Nanobody design against a DUF1798 family protein

The target is a DUF1798 family protein from Bacilli, possibly a single domain of it. The binding site is largely helical, bringing together the N-terminus, a middle helix with its following loop, and the C-terminal helix. All structures and binding effects described here are computed, not measured.

Target sequence: MLVWKQTTKLIEECEQCVARFWQMREEDRTPDFYGEVKPHADEIHMLLTEWQQEANQWIHRHQPKYMHTQQIASVSEAMEQFVVQSFYKETSKKRFLDAIHSTSYTLKNVERLLKEATQDAIEETND

Starting nanobody: QVQLQESGGGLVQAGGSLRLSCAASGSLLDVLFIGWYRQAPGKQRELVAAILGNGELKYANSVKGRFTISRDNAANTVYLQMNSLKPEDTAVYYCNVALLGAGMRIPQYWGQGTQVTVSS

Folding the sequences together gives this model.
Amino acid sequence: MLVWKQTTKLIEECEQCVARFWQMREEDRTPDFYGEVKPHADEIHMLLTEWQQEANQWIHRHQPKYMHTQQIASVSEAMEQFVVQSFYKETSKKRFLDAIHSTSYTLKNVERLLKEATQDAIEETND
Amino acid sequence: QVQLQESGGGLVQAGGSLRLSCAASGSLLDVLFIGWYRQAPGKQRELVAAILGNGELKYANSVKGRFTISRDNAANTVYLQMNSLKPEDTAVYYCNVALLGAGMRIPQYWGQGTQVTVSS
């Protein structure tokens, strides 16, 4: 299921954003915008664009409770911002980490719903 | 709309190998898992191996290290390689797929089953 694999990759990027933020502060490093920031931001933008399309279609097909296209749009908007912010040691720590926590929570809810549905189906068929 | 066709079962001596195939036809949209169950006479049906919708592999403890599940997306086929077969592996093996449907329903589709018999 493509949306499931994409969601896992976005959760991993949330973790990488936190790690990158601390690494840039530890190294006291200014990033090369065209050499490292933009290429990575463009890669994640493509993933978010594809994921948002798949997630919106997935919501339309299955009508899950407590999952709406507004949440999907909010993840995409927040993540495009904090992916760039993660490269800069000057980024405000509290707002940056809060945005990642909120975004990661939504992504993990999508993953949890799919994992629980899978486990329920496996247990049902064991009879 | 999904049809599953198993093949590759049969009689084999203990320590031998078999490869089961499951050809899927129809639309496999939003697959939660696809894999193999087995049922021996007088026993409950049990999961043997599955490929989850995220690509994760799942095995029953009794077959770990001996069985390998794989998928050929181009052929729309799932395989179960069974090595070091034991008499207790004797069962009917069923191909199964679970899809995520409308309203979070989970329709499941089954093959007809293929007999695997492992003799001493």
């Amino acid at each position: 299921m493509l949306v499931w694999k994409q969601t896992t990759k976005l959760i991993e990027e949330c973790e990488q954003c936190v790690a990158r933020f601390w690494q840039m502060r530890e190294e006291d490093r200014t990033p090369d915008f065209y050499g490292e920031v933009k290429p990575h931001a463009d890669e994640i933008h493509m993933l978010l664009t594809e994921w948002q399309q798949e997630a919106n279609q997935w919501i339309h097909r299955h009508q899950p409770k407590y999952m709406h296209t507004q949440q999907i749009a909010s993840v995409s908007e927040a993540m495009e911002q904090f992916v760039v912010q993660s490269f800069y040691k000057e980024t405000s720590k509290k707002r940056f980490l809060d945005a990642i926590h909120s975004t990661s929570y939504t992504l993990k809810n999508v993953e949890r719903l799919l994992k629980e549905a899978t486990q329920d189906a496996i247990e049902e068929t064991n009879d | 709309q999904v049809q599953l066709q198993e093949s590759g079962g049969g009689l084999v001596q203990a320590g031998g190998s078999l490869r089961l195939s499951c050809a899927a036809s129809g639309s496999l949209l939003d697959v939660l898992f696809i894999g193999w169950y087995r049922q021996a006479p007088g026993k409950q049906r049990e999961l043997v191996a599955a490929i989850l919708g995220n690509g994760e592999l799942k095995y029953a403890n009794s077959v770990k290290g001996r069985f390998t599940i794989s998928r050929d997306n181009a052929a729309n086929t799932v395989y179960l390689q069974m090595n070091s077969l034991k008499p207790e592996d004797t069962a009917v093996y069923y191909c199964n797929v679970a899809l995520l449907g409308a309203g979070m329903r989970i329709p499941q589709y089954w093959g007809q089953g293929t007999q695997v018999t492992v003799s001493s």

Numbering runs sequentially along each chain, not by an antibody scheme. Initially, the nanobody's CDR1 and CDR3 meet the target around Arg61 and His62, and CDR2 lies by target Met1 and Trp4. The target's C-terminal helix, from Leu113 to Asn126, crosses both CDR and framework residues. Each variant is made from the current lead and compared with it; changes always refer to the nanobody.

With D30S/F33H, predicted binding is greatly reduced. In CDR1, Asp30 forms a salt bridge with target Arg61 and a hydrogen bond with His62, while Phe33 covers target Thr118, Ala121 and Ile122. Serine gives up the charge, and histidine brings polarity to a mostly nonpolar patch. Either could be responsible, and the variant cannot be placed reliably on the target.

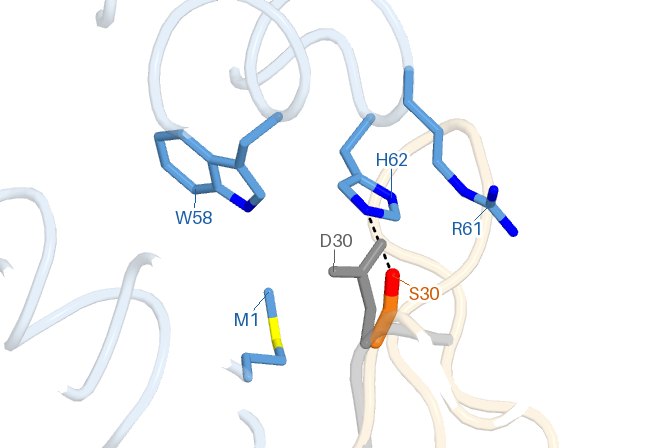
D30S beside target Met1, Trp58, Arg61 and His62, with the old side chain gray, the new one orange and target residues blue. Dashes in these pictures mark polar contacts in a single prediction; some don't hold up in repeat predictions, and the text doesn't count them.

G53P/G101P is far inferior by the score. Gly53 in CDR2 hydrogen-bonds to the backbone of target Met1, and Gly101 in CDR3 to target His62, both through their own main chains. Proline lacks an amide hydrogen and restricts the backbone, which may explain why no dependable binding mode emerges.

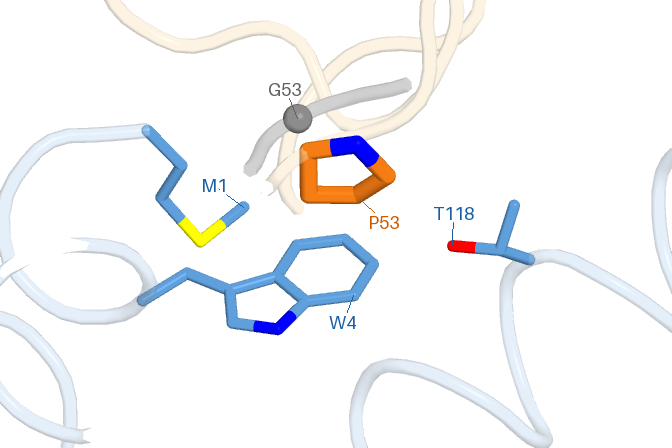
G53P, laid onto the earlier design's pose, near target Met1, Trp4 and Thr118.

V31H/K58Q/G103Y leaves predicted binding essentially unchanged. Position 31 in CDR1 only grazes target Met1 either way, and Gln58 in CDR2 loosens the contact lysine made with target Ile122. In CDR3, Tyr103 keeps the backbone bond to target His62 and adds packing and a hydrogen bond with Gln63. Gains and losses may cancel, and the starting design remains the current lead.

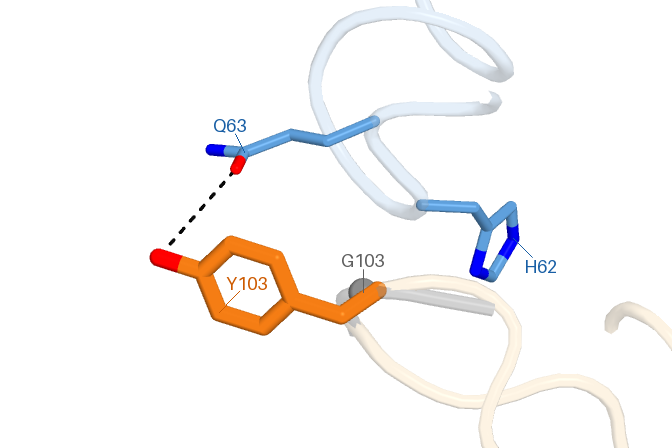
G103Y with target His62 and Gln63.

L32D/G101T is predicted to be very harmful, and the model finds no trustworthy arrangement. Leu32 in CDR1 rests against target Ala117, a nonpolar surface that offers a carboxylate no partner. Threonine adds a branched side chain where the backbone of Gly101 approaches target His62. Both are plausible causes.

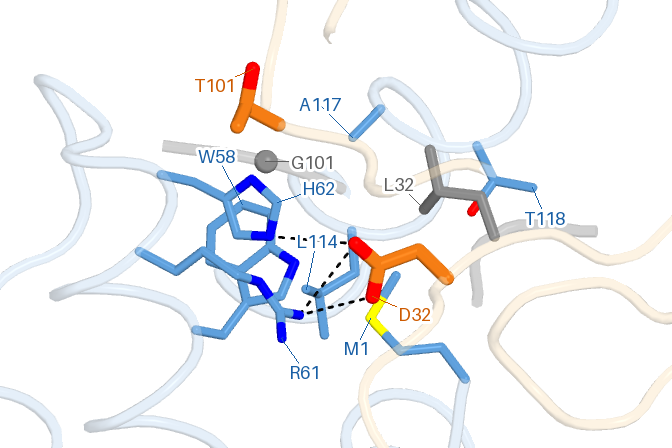
L32D and G101T among target residues including Arg61, His62, Leu114 and Ala117.

For N54W/M104V, predicted binding is reduced. In CDR2, Trp54 keeps the contact with target Trp4 and extends to Lys115 and Thr118. In CDR3, however, Val104 loses methionine's contacts with target Pro64 and Leu113 and its backbone bond to His62. The binder's Asp30 also loses its bonds to target Arg61 and His62. These losses appear to outweigh the gains, which include a salt bridge from framework Arg45 to target Asp127.

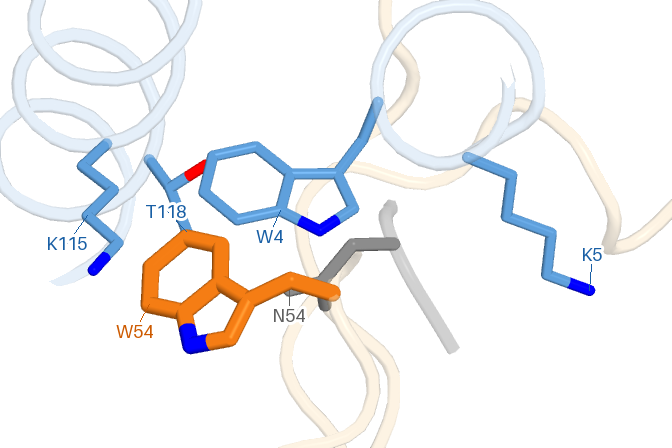
N54W with target Trp4, Lys5, Lys115 and Thr118.

L32D/A98P/G101A sharply reduces predicted binding and leaves the placement uncertain. Aspartate again replaces the leucine facing target Ala117, while proline constrains the base of CDR3, where Ala98 only skims target Ala121. Alanine is a small addition at 101, but with these companions we cannot tell whether it is tolerated.

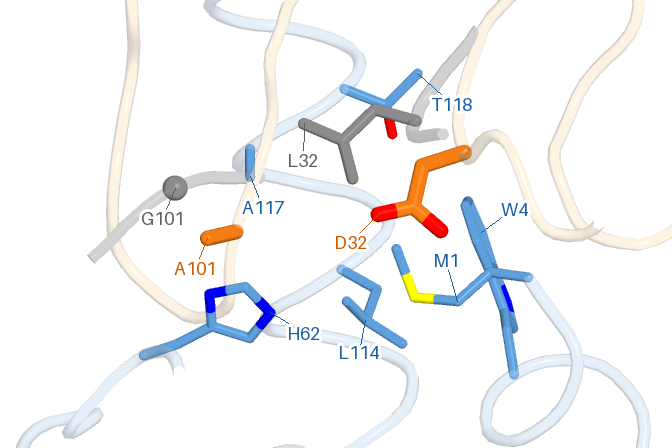
L32D and G101A, laid onto the earlier design's pose, near target His62, Leu114 and Ala117.

The score puts G53I/L100V far below the current lead, with no reliable complex. Leu100 in CDR3 nestles among target Met1, Trp58 and His62, and a shorter valine might not fill that space. Isoleucine at 53 may also crowd the backbone pairing with target Met1.

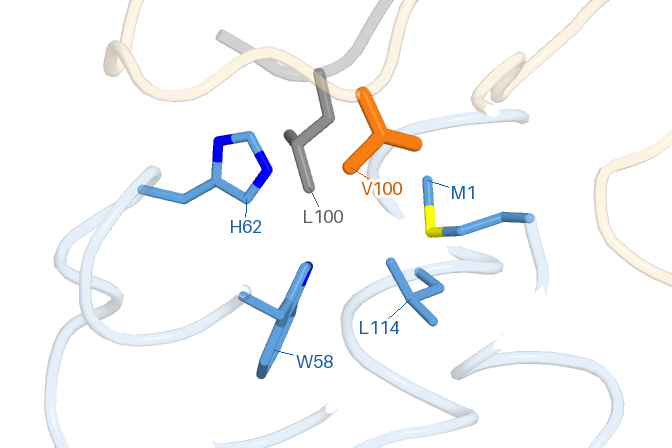
L100V, laid onto the earlier design's pose, with target Met1, Trp58, His62 and Leu114.

L29T/L52Y is predicted to do considerable harm. Both leucines are marginal contacts, Leu29 in CDR1 with target Arg61 and Leu52 in CDR2 with target Thr118 and Ile122, yet the variant has no convincing placement. Tyrosine may be too bulky here, but the old contacts do not explain so large an effect.

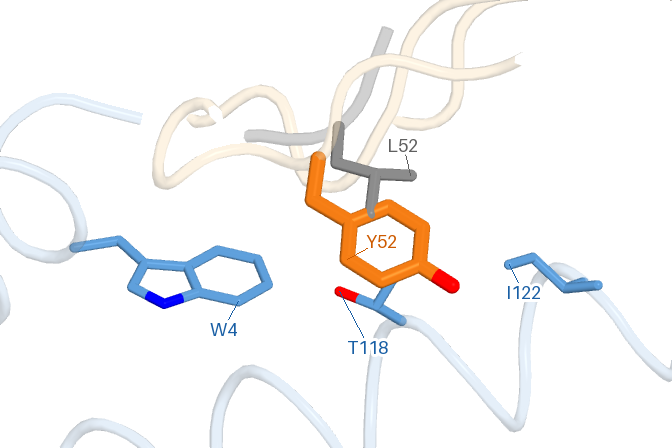
L52Y with target Trp4, Thr118 and Ile122.

Predicted binding is improved by I106V/Q108H. Both positions are in CDR3, facing the target's C-terminal helix. Val106 keeps the contact with target Ala121 but no longer reaches Ala117. His108 trades glutamine's hydrogen bond to the Ala121 backbone for packing against Ala121 and Thr125, and a flat ring may suit these small side chains. The binder's Met104 also gains contact with target Trp58. Both changes are carried forward in the new current lead.

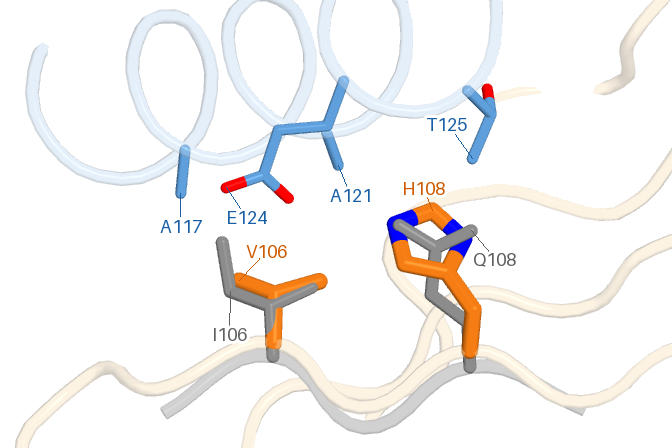
Q108H and I106V with target Ala117, Ala121, Glu124 and Thr125.

L32W/F33I/G53V proves much inferior by the score, and its position on the target is unresolved. All the new side chains are hydrophobic, so shape is the likelier problem. Tryptophan is much larger than the leucine against target Ala117, isoleucine reshapes the contact with Ala121 and Ile122, and valine adds bulk beside Met1.

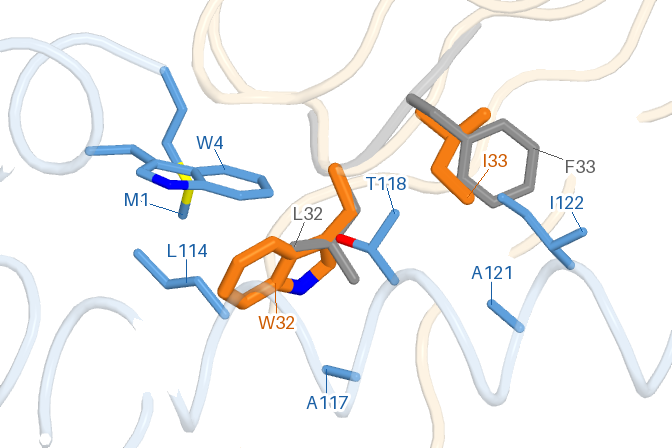
L32W and F33I, laid onto the earlier design's pose, near target Trp4, Ala117, Ala121 and Ile122.

L29E/F33L/L52D is predicted to be helpful. Glu29 makes no persistent target contact, and Leu33 holds target Ile122 while releasing Ala121. Asp52 lies against target Trp4, whereas leucine touched Thr118, and the neighboring Asn54 gains a hydrogen bond to target Thr8. Framework Tyr37 and Arg45 lose bonds to the target backbone, and Leu100 loses target Trp58. CDR2 may sit better against the N-terminal helix, though no single change can be credited. This variant becomes the current lead.

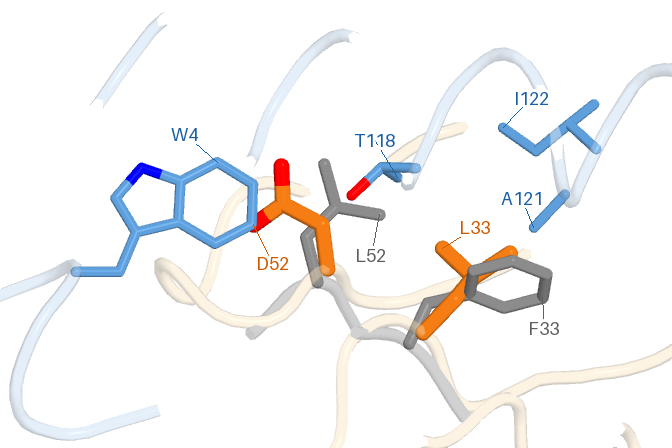
F33L and L52D with target Trp4, Thr118, Ala121 and Ile122.

D30Y/G101L/G103N lowers predicted binding. Tyr30 lies against target Met1, Arg61 and His62 but lacks aspartate's salt bridge and hydrogen bond. Leu101 loses its backbone bond to target His62, while Asn103 keeps its own. Added bulk seems a poor substitute for these polar interactions.

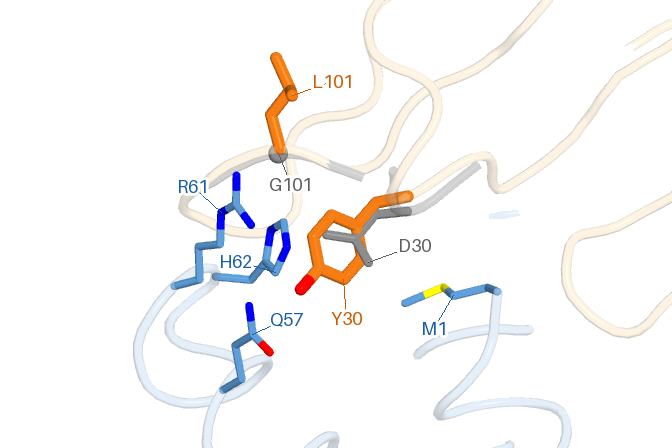
D30Y and G101L with target Met1, Gln57, Arg61 and His62.

With D30T/G101Q, predicted binding falls steeply. Thr30 only brushes target Met1, leaving Arg61 without its salt bridge. Gln101 retains the backbone bond to target His62, but the binder's Gly103 and Met104 lose theirs. CDR1 and CDR3 converge on this histidine, so disturbing one loop may unsettle the other.

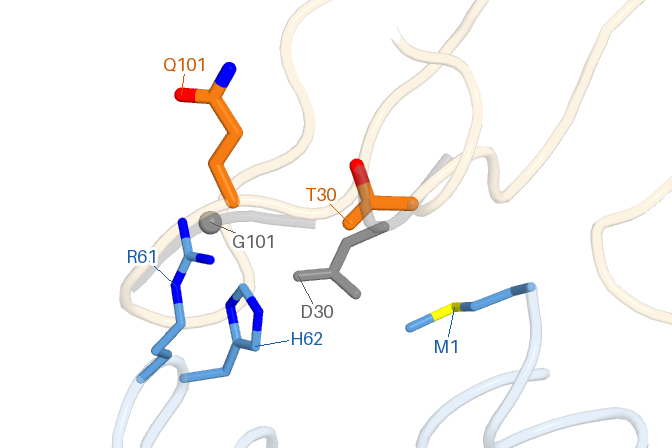
D30T and G101Q with target Met1, Arg61 and His62.

A102E/M104G is predicted to be harmless and is not retained. Glu102 in CDR3, like alanine, stays at the fringe of target Arg61 and His62, forming no salt bridge. Gly104 gives up packing against target Trp58, Pro64 and Leu113 but keeps the backbone bond to His62, which valine lost. The main chain may therefore matter more here than the side chain.

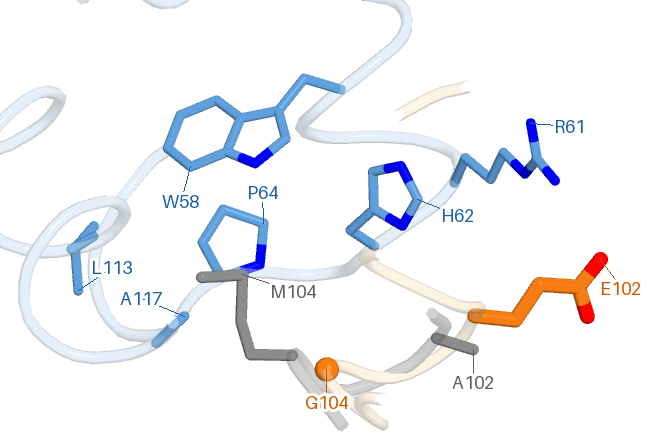
M104G and A102E among target Trp58, Arg61, His62, Pro64, Leu113 and Ala117.

M104G/V106I scores about level with the current lead, which stays. Gly104 again preserves its backbone bond, and Ile106 extends from target Ala121 to Ala117 and Asp120. The binder's Glu29 pairs with target Arg61 and His108 with target Glu124, while Lys58 loses target Ile122 and Gly103 its bond to His62. The exchange brings no net benefit.

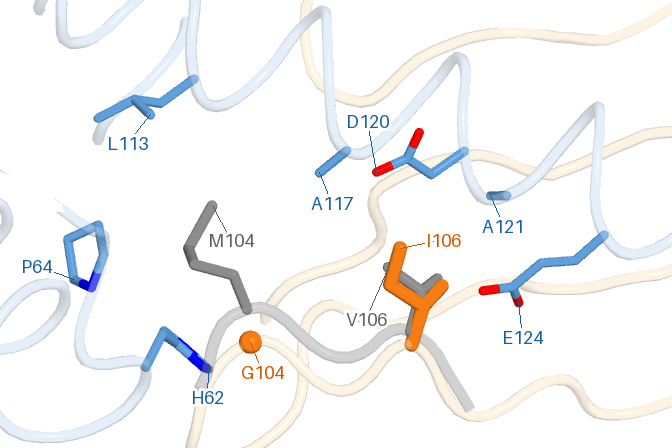
M104G and V106I among target residues including His62, Pro64, Leu113, Ala117 and Ala121.

Predicted binding is greatly reduced for L32I/G53N/G103E. In the current lead, Leu32 touches target Trp4, Ala117 and Thr118, whereas isoleucine touches Met1 and Ala117. Asn53 still bonds to the Met1 backbone, but the main-chain pairing is gone, and Asp52 loses target Trp4. Glu103 keeps its bond to target His62, so the damage more likely lies near the target's N-terminus.

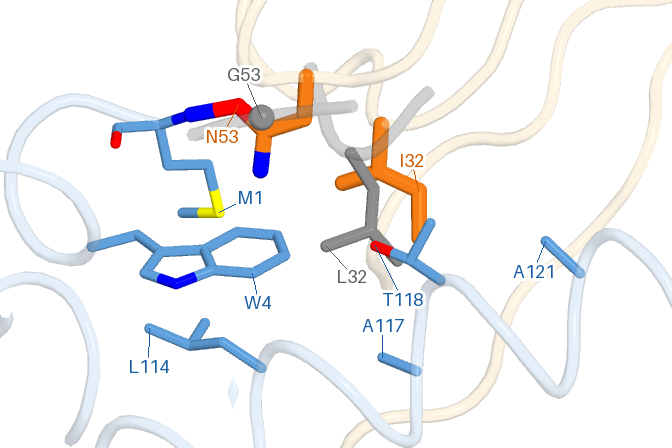
L32I and G53N near target Met1, Trp4, Ala117 and Thr118.

V31L/V106I makes no appreciable difference to predicted binding. Leu31 remains peripheral to target Met1, and Ile106 again spreads over target Ala117, Asp120 and Ala121. Meanwhile Met104 loses target Trp58 and Leu113, as Leu100 regains Trp58. Packing seems merely redistributed, and the current lead stands.

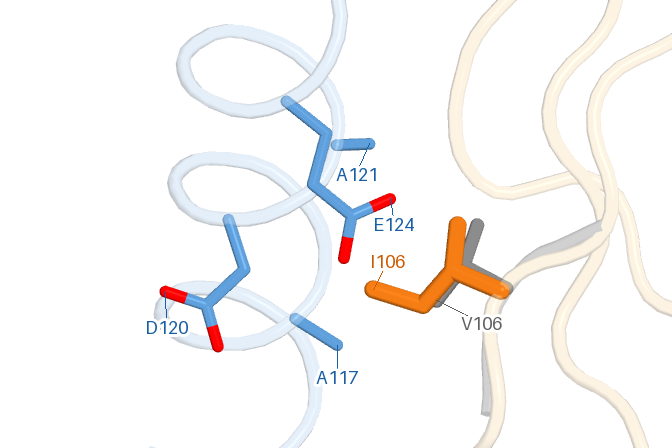
V106I with target Ala117, Asp120, Ala121 and Glu124.

Predicted binding is unchanged by R105K/V106I, so neither change is kept. Position 105 in CDR3 has no lasting target contact with either side chain, and Ile106 regains target Ala117 while Met104 again loses Trp58 and Leu113. Restoring isoleucine is repeatedly neutral, which hints that Q108H drove the earlier gain, although it is never tested alone.

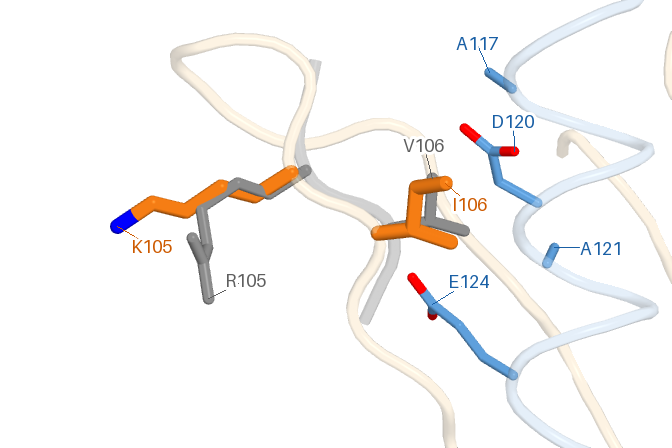
V106I and R105K with target Ala117, Asp120, Ala121 and Glu124.

The best design overall carries L29E/F33L/L52D/I106V/Q108H. It is far superior to the start by the score, although its predicted interface is only moderately confident.

Final nanobody: QVQLQESGGGLVQAGGSLRLSCAASGSLEDVLLIGWYRQAPGKQRELVAAIDGNGELKYANSVKGRFTISRDNAANTVYLQMNSLKPEDTAVYYCNVALLGAGMRVPHYWGQGTQVTVSS

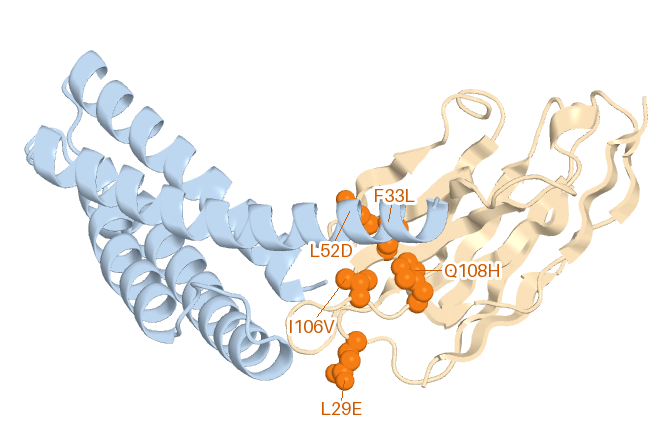
The final complex, with the target pale blue, the binder pale orange and side chains that differ from the start as orange spheres.

The predictions favor a binder that surrounds target Arg61 and His62 with polar contacts: aspartate at 30, and backbone hydrogen bonds from CDR3 positions 100, 101, 103 and 104. They favor glycine at 53 and 101, and leucine at 32 and 100. Every variant replacing Asp30, Leu32, Gly53 or Gly101 is predicted to be worse, though always alongside other changes.

Along the target's C-terminal helix, the preferred arrangement is leucine at 33 against Ile122, valine or isoleucine at 106 against Ala121, and histidine at 108 over Ala121 and Thr125, supported by framework Tyr37, Leu47 and Trp110. At the N-terminal helix, it is the compact, polar Asp52 and Asn54 against target Trp4 and Thr8. Binder positions 31, 102, 103 and 105 appear more forgiving, and 104 tolerates glycine. The predictions argue against removing the charge at 30, putting charge or extra bulk at 32, and adding side chains at 53 or 101, where the backbone itself meets the target.